# Binding an arginine-rich face on a DUF924 domain protein

The target is a DUF924 domain-containing protein from Pseudomonadota, and the binder is a 68-residue minibinder. The site posed a problem of charge: much of it is arginine, with one exposed acidic stretch and a patch of aromatic and nonpolar side chains in between. A binder here had to offer negative charge in most places, positive charge in one, and something greasy in the middle. Every structure and every effect on binding described here was computed from models, and none has been tested at the bench.

Target sequence: MTDSRIAEVIDYWRPVVAKRLWMEADPAFDRDFRQRFLGLHMEAAARRCDGWMETAGGALALMVLLDQFPRNAFRGTAHMYATDGMALMHAREAERRGYMEQVEPGFRMFFVYPFAHSENLADLERAVSLAARIGDEWARRVGGHRDTIRRFGRFPRRNRLLGRESTSGERAFLARVP

Starting binder sequence: LKDVDTLIAQIDDATPETIEESLREIFESNGKEYTEEELQRLVRMGVNPRDTGEEGFFRVELIDFIKS

The predicted pose of the binder on its target:
């Protein structure tokens, strides 16, 4: 029996993916998403929704709640990353179960993002491989993430938010100086 | 494109107004025609860059737009 809240999450995001709006800042959308789904995000973060991994749709909803939701709800803070590790754990299982190919094409990248948001090179190499199965444009985009991790071992732009001191090489990268 | 790299380097401290001004300059210097809706979409992408490869998707989208 499928939890009706899975459909609620997916239906909320369907128009967003149809127009590729998740790449744009929209404070009104961020407030609405947070207001509606903060409680469910907290349940997922507390491991009370792990049973959703039984279906491709449930797994997709977990990717949205654990990887995407914090980036909207906690934008501009280190808390954006707080559940990335849990999202990645579920994304690895979703990959083993072949779930990415079972969802609507517009949603498939949400199974890739947890890998692409990792600061581990092996995860980024996996992200590029998965993105390539969706399309060359996505492999190119994720390739940028992979290249950054290959070069620095982390995302330098996160340093400010995470209180990490940048190296001279990272400062040059952030300033785009040769 | 040096103008694009300059904008990206400053994106964390940019406002919607400075991003818009920079984009108009970038498009004009590259001979790129644009509608106001196209411009405002790119401003919205740049205003609050997500941790998606450090400005990553904004830069790619911007370059793709200029070359389209």
């Amino acid at each position: 029996m499928t939890d009706s809240r899975i459909a609620e999450v997916i239906d909320y995001w369907r128009p967003v993916v149809a127009k590729r709006l998740w790449m744009e800042a929209d404070p009104a959308f961020d407030r609405d998403f947070r207001q509606r789904f903060l409680g469910l995000h907290m349940e997922a973060a507390a491991r009370r929704c792990d049973g959703w991994m039984e279906t491709a749709g449930g797994a997709l909803a977990l990717m949205v709640l654990l990887d995407q939701f914090p980036r909207n709800a906690f934008r501009g803070t280190a808390h954006m990353y707080a559940t990335d590790g849990m999202a990645l754990m579920h994304a690895r299982e979703a990959e083993r179960r072949g779930y990415m190919e079972q969802v609507e094409p517009g949603f498939r990248m949400f199974f890739v993002y947890p890998f692409a948001h990792s600061e581990n090179l092996a995860d980024l190499e996996r992200a590029v491989s998965l993105a390539a199965r969706i399309g060359d444009e996505w492999a190119r985009r994720v390739g940028g993430h992979r290249d950054t991790i290959r070069r620095f071992g982390r995302f330098p732009r996160r340093n400010r938010l995470l209180g990490r001191e940048s190296t001279s090489g990272e400062r040059a990268f952030l300033a785009r100086v040769p | 494109l040096k103008d694009v790299d300059t904008l990206i380097a400053q994106i964390d401290d940019a406002t919607p107004e400075t991003i818009e001004e920079s984009l108009r300059e970038i498009f004009e210097s590259n001979g790129k025609e644009y509608t106001e809706e196209e411009l405002q979409r790119l401003v919205r992408m740049g205003v609050n860059p997500r941790d998606t490869g450090e400005e990553g998707f904004f830069r790619v989208e911007l370059i793709d737009f200029i070359k389209s």

## The site and the starting pose

Three binder helices met the target. On helix 1, A9 lay against the target's A175 and R176, while D12 and D13 formed salt bridges with the target's R157 and R160. On helix 3, R41 and R44 paired with the target's E24, and M45 sat against the target's M23. On helix 4, F57 reached the target's M23, Y113, W138, R141 and H145, flanked by the acidic residues E55, E61 and D64, each paired with target arginines. In what follows, "the parent" is the best design so far, and each candidate was built from it.

## Helix 4 over the arginines

The first candidate carried one mutation, R59E. In the parent, R59 sat on helix 4 with its positive charge close to the target's R176, also positive. The mutation is predicted to be deleterious, and the parent was kept. The model gave no reliable placement for E59. Swapping a like charge for an opposite one should have suited R176, so the contacts do not explain this result.

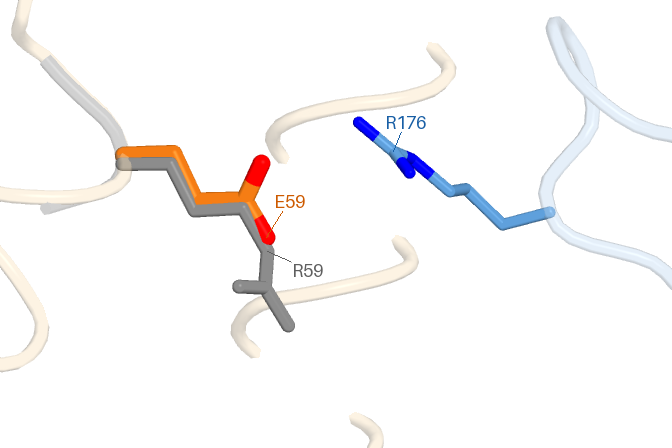
Close-up of R59E beside the target's R176 (blue), with the old side chain in gray and the new one in orange, laid onto the parent's pose. Throughout, dashed lines are the polar contacts of just the one model drawn; the text goes by what most predictions agree on, which may be fewer bonds.

The next candidate combined three helix 4 mutations: E55H, V60L and D64W. E55 had formed a salt bridge with the target's R157, V60 had rested against the target's R141, and D64 had paired with the target's R140 and R141. Together they are predicted to impair binding, so the parent stayed in place. No dependable pose emerged from which to read new contacts. Two acidic side chains were lost opposite arginines, which probably hurt, though the three changes cannot be separated.

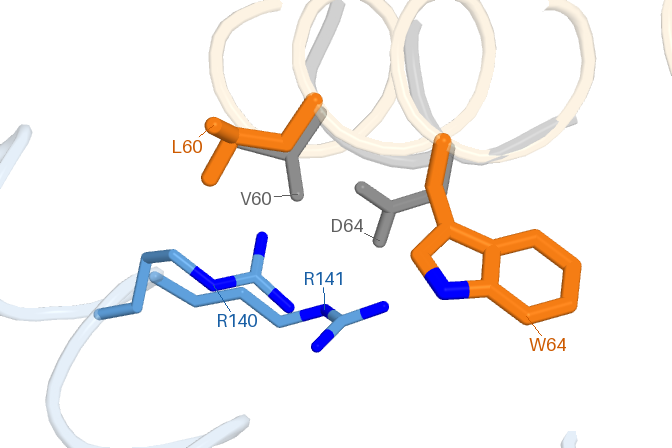
Close-up of V60L and D64W near the target's R140 and R141, laid onto the parent's pose.

M45F, E54R and E55L came together in the following candidate. M45, on helix 3, had touched the target's M23 and E24; E54, in the loop before helix 4, had made only light contact with the target's R157 and R158; E55 had paired with R157. Predicted affinity decreases, and the parent was retained. The modelled complex was too uncertain to show what the new side chains did. E54R added positive charge beside arginines while E55L removed a negative one, a likely source of repulsion, but the share of each mutation is unknown.

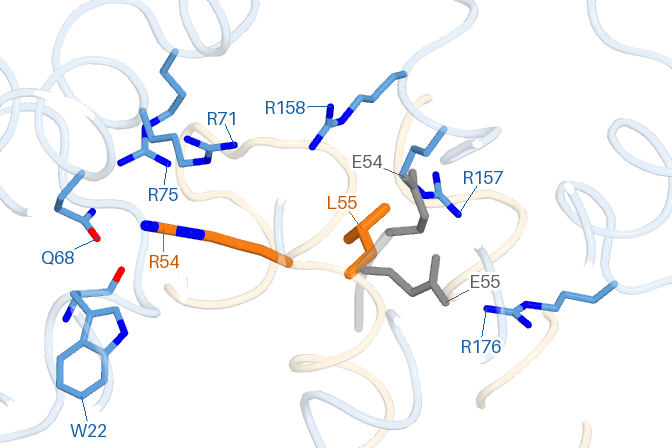
Close-up of E54R and E55L with the target's W22, Q68, R71, R75, R157, R158 and R176, laid onto the parent's pose.

E61P was then tried alone. E61 sits within helix 4 and had formed a salt bridge with the target's R141. The mutation is predicted to be deleterious, leaving the parent unchanged. P61 could not be placed with confidence. Proline carries no charge to offer R141 and usually disturbs a helix, so either loss may have contributed.

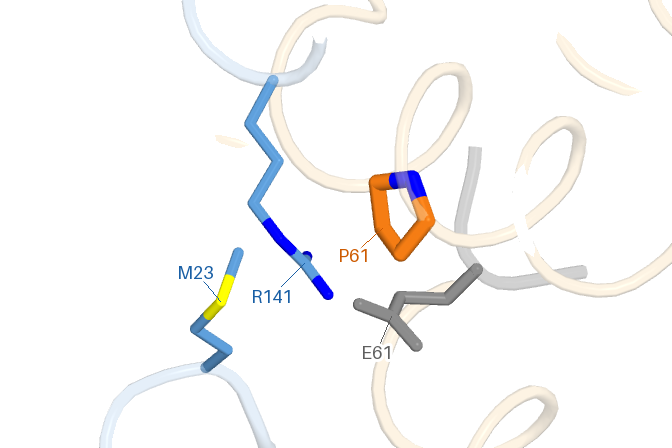
Close-up of E61P with the target's M23 and R141.

## Helix 3 near E24, and the aromatic patch

Another single mutation, R41W, changed helix 3. R41 had lain against the target's E24 and formed a salt bridge with it. Binding is predicted to be impaired, and R41 was kept in the parent. The position of W41 at the interface remained unresolved. Tryptophan is large and uncharged, so it probably could not replace the attraction between arginine and E24.

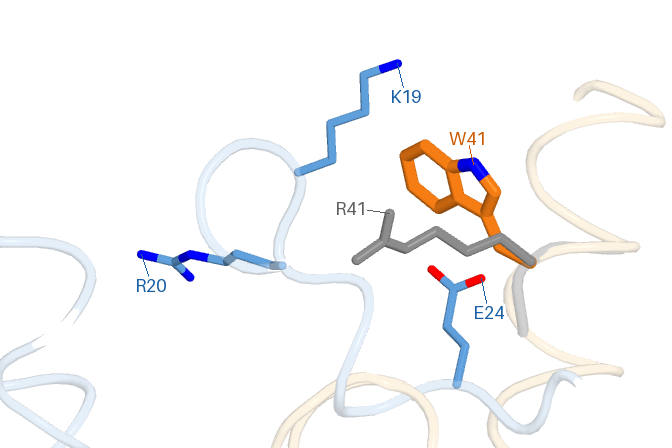
Close-up of R41W with the target's K19, R20 and E24, laid onto the parent's pose.

A9V, R44H and E61L were made together, one on each helix. A9 had touched the target's A175 and R176. R44 had paired with E24 through its charge and with the target's A25 through a hydrogen bond between the two backbones. E61 had formed its salt bridge with R141. The combination is predicted to be deleterious, and the parent carried on unaltered. Its contacts could not be read from the uncertain model. Histidine is often uncharged and leucine always is, so weaker pairing with E24 and R141 is a plausible cause; A9V cannot be judged separately.

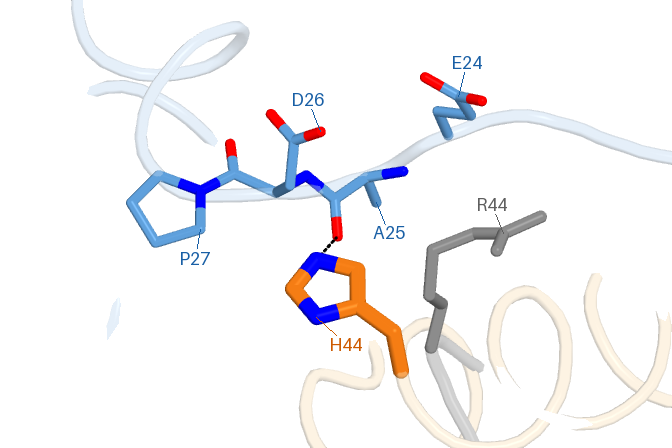
Close-up of R44H with the target's E24, A25, D26 and P27.

The next candidate held M45D, T52S and F57Y. M45 had covered the target's M23 and E24. T52, near the end of helix 3, had no steady contact with the target. F57 had filled the space among the target's M23, Y113, W138, R141 and H145. Predicted affinity decreases, so none of the three was adopted. Again, the model did not settle on a credible arrangement. M45D put a negative charge close to the target's E24, which may have been unfavorable, but the effect of F57Y is not isolated.

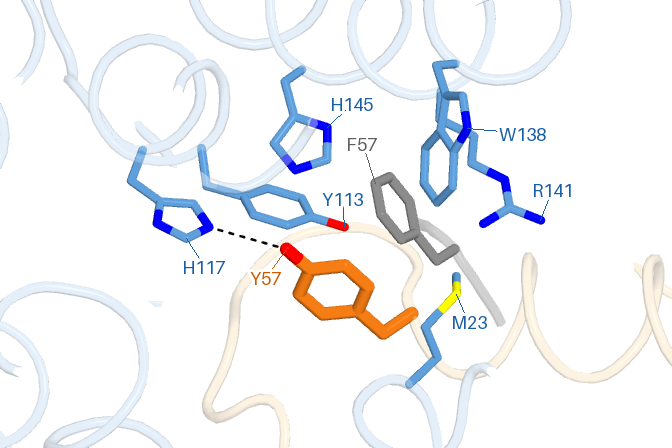
Close-up of F57Y with the target's M23, Y113, H117, W138, R141 and H145.

G56S, R59E and E61D were combined on helix 4. G56 had no steady contact, R59 sat near R176 with a like charge, and E61 paired with R141. This candidate is predicted to improve binding, and it became the new parent. E59 now formed a salt bridge with R176, D61 kept the one with R141, and S56 touched nothing steadily. Elsewhere, the binder's D5 gained a salt bridge with R176, while D64 lost its pairing with R141. Relief of the charge clash at R176 probably helped, yet R59E alone had been predicted to be deleterious, so the credit belongs to the set.

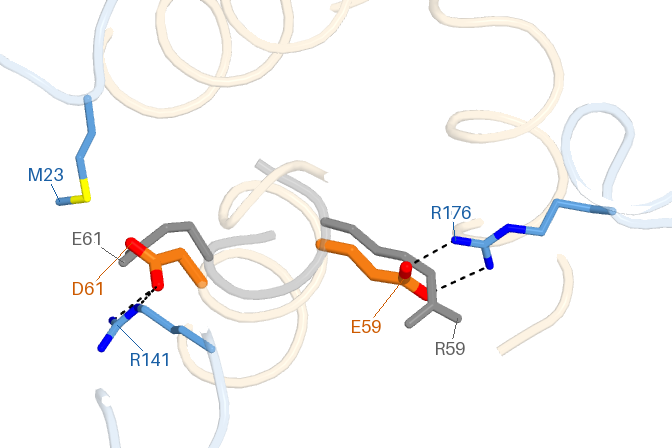
Close-up of R59E and E61D with the target's M23, R141 and R176.

## Helix 1 and the turn into helix 4

From this parent came a candidate with I8P, A9R and R44F. I8, on helix 1, had rested against the target's R176, and its neighbor A9 against A175 and R176. R44 still held E24 by charge and A25 by backbone hydrogen bonding. The predicted effect is strongly deleterious, and the parent was not replaced. No binding pose could be trusted. Proline within helix 1 probably disturbed it, although the two other mutations may have done as much harm.

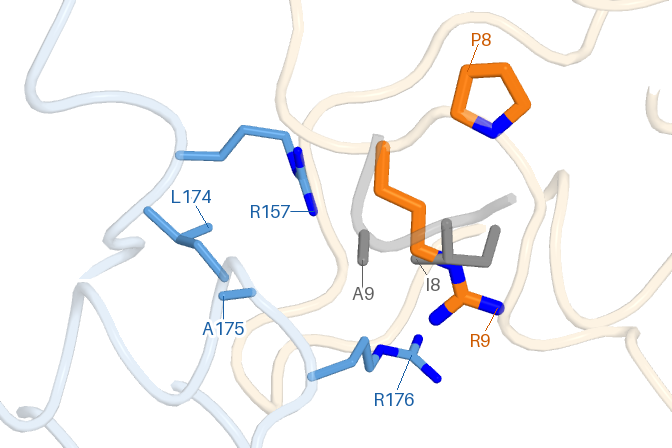
Close-up of I8P and A9R with the target's R157, L174, A175 and R176, laid onto the parent's pose.

G53W was tested by itself. G53 lies in the loop between helices 3 and 4, where its backbone had hydrogen-bonded to the backbone of the target's R158. Predicted affinity drops sharply, and glycine stayed in the parent. W53 had no reliable position in the model. The most likely reason is size: glycine has no side chain, and tryptophan has the largest.

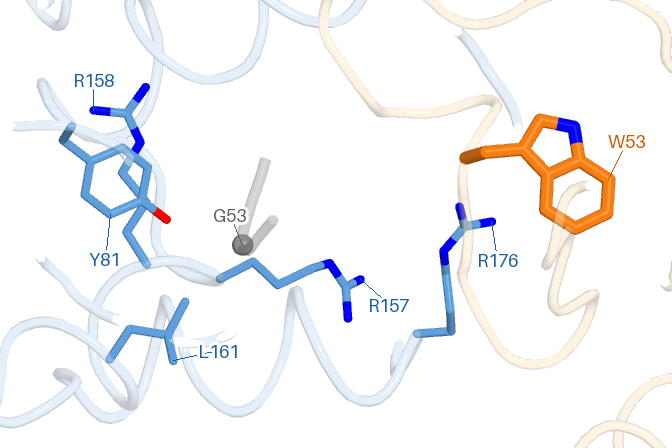
Close-up of G53W with the target's Y81, R157, R158, L161 and R176, laid onto the parent's pose.

The following candidate joined I8E, M45R and E54K. I8 had touched R176, and M45 had touched M23. In this parent E54 was well engaged, with salt bridges to the target's R71 and R158 and both a hydrogen bond and close contact with the target's H117. The three mutations are predicted to be strongly deleterious, and the parent was left as it was. The new contacts could not be established. E54K reversed a charge that had faced two arginines, a probable cost, while the other two changes remain confounded with it.

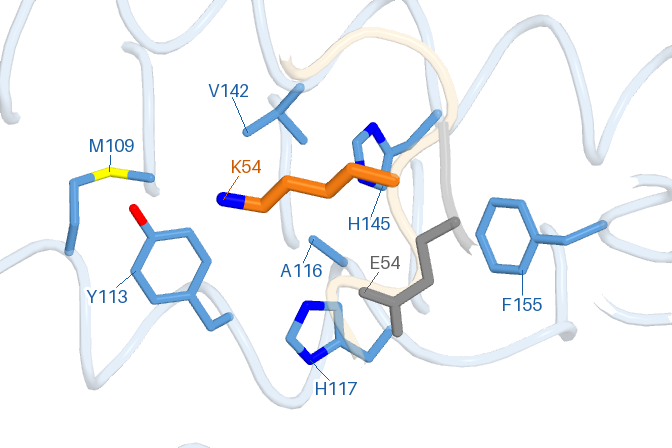
Close-up of E54K with the target's M109, Y113, A116, H117, V142, H145 and F155, laid onto the parent's pose.

E55L then appeared as a lone mutation at the start of helix 4. In this parent, E55 had used its backbone to hydrogen-bond to the target's H145 and had lain against H145 and F173. Binding is predicted to be greatly impaired, and E55 was retained. The model offered no firm pose for L55. The parent showed no salt bridge here, so its contacts do not fully explain the size of the loss; removing negative charge from an arginine-rich area is one possible cause.

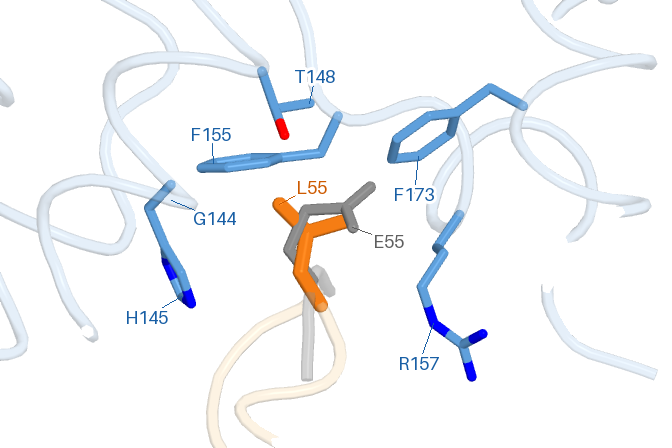
Close-up of E55L with the target's G144, H145, T148, F155, R157 and F173.

## From helix 3 to helix 4

P49A was a single mutation on helix 3, where P49 had made only slight contact with the target's R157. Predicted affinity increases greatly, and the candidate became the parent. A49 itself had no steady contact. The gains lay elsewhere: the binder's I11 now rested against R157, R41 hydrogen-bonded to the backbone of the target's R20, and N48 touched M23. The benefit was therefore probably indirect, perhaps because alanine suits a helix better than proline does.

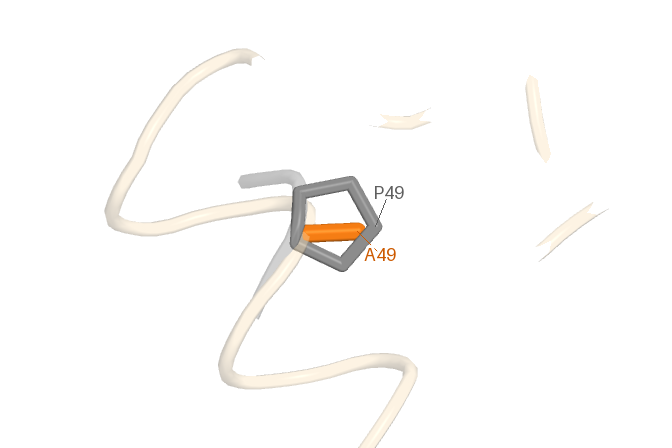
Close-up of P49A, where no target residue is close enough to be drawn.

I11V, R44Q and D64Y were introduced together in the new parent. I11 had its recent contact with R157, R44 kept its salt bridge with E24 and its backbone bond with A25, and D64 paired with R140. The set is predicted to be strongly deleterious, and the parent was preserved. Where the new side chains would sit could not be determined. Glutamine and tyrosine are both uncharged, so the loss of attraction to E24 and R140 is a reasonable explanation, with I11V's part unknown.

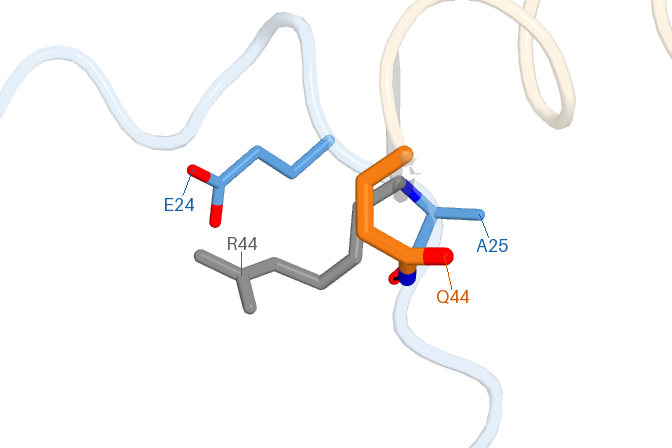
Close-up of R44Q with the target's E24 and A25.

Next came I8H, E54W and E55G. I8 had hydrogen-bonded to R157 through its own backbone and lain against R176. E54 had a hydrogen bond with H117, and E55 now both touched R157 and formed a salt bridge with it. The combination is predicted to impair binding severely, so the parent was kept. This time the contacts were readable. H8 only grazed R157, R176 and the target's V177; W54 kept the bond to H117 and spread over W22 and M23; G55 touched nothing. Contacts from D5, A9 and I11 also disappeared. The added aromatic surface evidently did not make up for the rest, and losing the charge opposite R157 probably mattered.

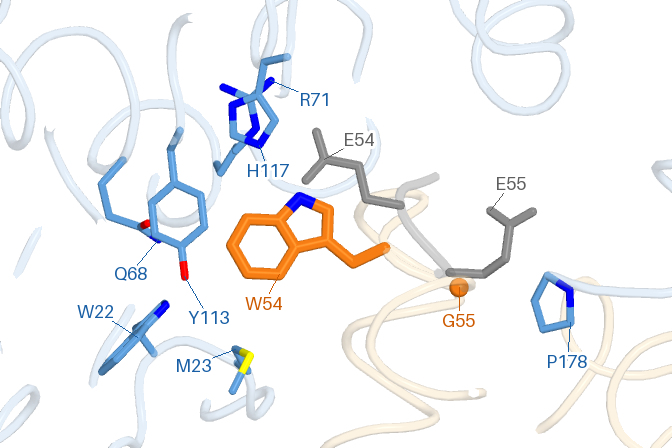
Close-up of E54W and E55G with the target's W22, M23, Q68, R71, Y113, H117 and P178.

## Facing R157, R160 and R141

D12Y, R41Y and F57I changed all three helices at once. D12 had paired with R157. R41 had held E24 by charge and hydrogen-bonded to the backbones of the target's K19 and R20. F57 had sat among Y113, W138, R141, V142 and H145. This candidate is predicted to be strongly deleterious, and the parent remained. Y12 lay against R160 without a salt bridge, Y41 merely touched E24, and I57 kept only R141 and H145. S56 gained a hydrogen bond to H145, but I11 let go of R157. Lost charge pairs and a smaller, non-aromatic side chain at position 57 together fit the outcome.

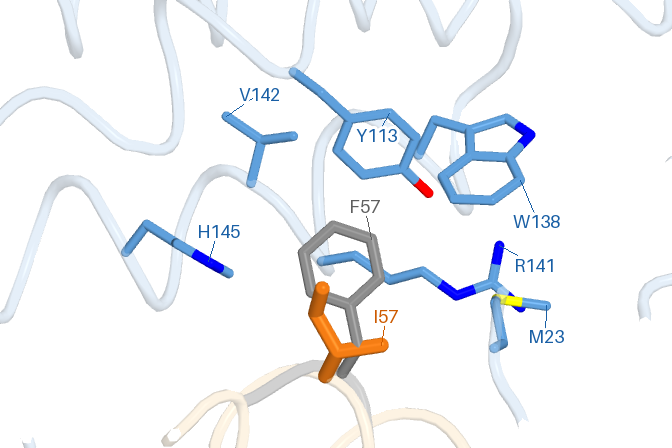
Close-up of F57I with the target's M23, Y113, W138, R141, V142 and H145.

D12E lengthened an acidic side chain on helix 1 that had paired with R157. The mutation is predicted to be neutral, and the parent kept D12. E12 formed salt bridges with both R157 and R160, and its backbone hydrogen-bonded to R160; D13 also paired with R160, while I11 lost its contact with R157. The charge was unchanged, which may be why the balance barely moved despite the extra contacts.

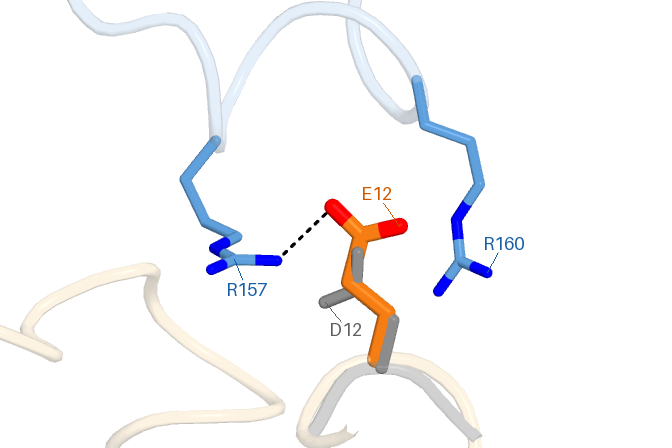
Close-up of D12E with the target's R157 and R160.

D5N, S56G and V60I were tried together. D5, on helix 1, had touched R176 and formed a salt bridge with it; S56 had rested against the target's G144; V60 had covered R141. Predicted affinity is essentially unchanged, and the parent was not replaced. N5 exchanged the salt bridge for a hydrogen bond to R176, G56 lost its contact, and I60 still covered R141. R41 also lost its bond to the backbone of R20. The substitutions were mild in size, which may explain the small net effect.

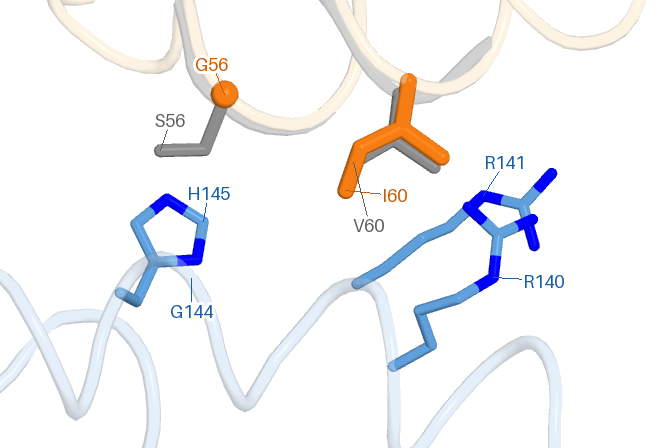
Close-up of S56G and V60I with the target's R140, R141, G144 and H145.

## The final design

The best design overall was the P49A candidate, which carried G56S, R59E, E61D and P49A relative to the start. It is predicted to bind far better than the starting design, with a confidently modelled interface.

Final binder sequence: LKDVDTLIAQIDDATPETIEESLREIFESNGKEYTEEELQRLVRMGVNARDTGEESFFEVDLIDFIKS

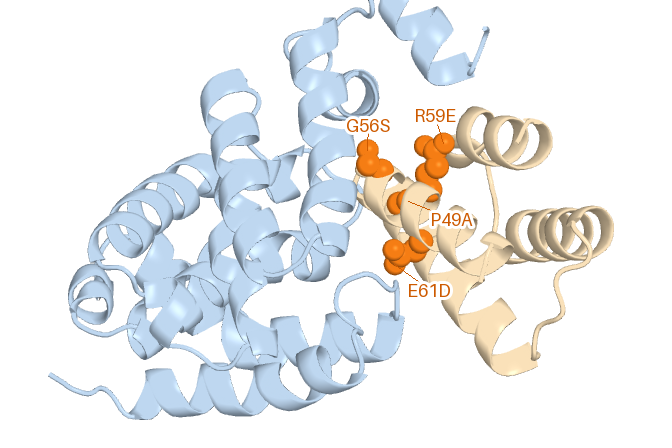
The whole final complex, with the target in pale blue, the binder in pale orange and the side chains that differ from the start as orange spheres.

## What this target wants from a binder

The predictions favor acidic side chains facing the target's arginines. E55 is the clearest case: leucine alone was strongly deleterious, and every other replacement there came in a losing set. D12 tolerated glutamate, so charge seems to count for more than exact length. D61 and D64 pair with R141 and R140, and uncharged replacements at either position accompanied losses. E59 suits R176 on paper, but it helped only alongside G56S and E61D. D5 may be more forgiving, since asparagine appeared in a neutral set.

Around E24 the need reverses. R41 and R44 supply positive charge, and the predictions favor keeping both; R41W was deleterious alone, while the evidence at position 44 comes only from combinations. Between these charged regions, F57 offers an aromatic side chain to Y113 and W138, and M45 a nonpolar one to M23. Changes at both accompanied losses but were never isolated. V60 appears to accept isoleucine.

The predictions advise against proline at position 61 and tryptophan at G53, and give more tentative warnings about proline at position 8 and positive charge at position 54. Finally, A49 shows that a residue touching nothing can still matter: replacing a proline there brought the largest predicted gain, apparently through contacts made elsewhere.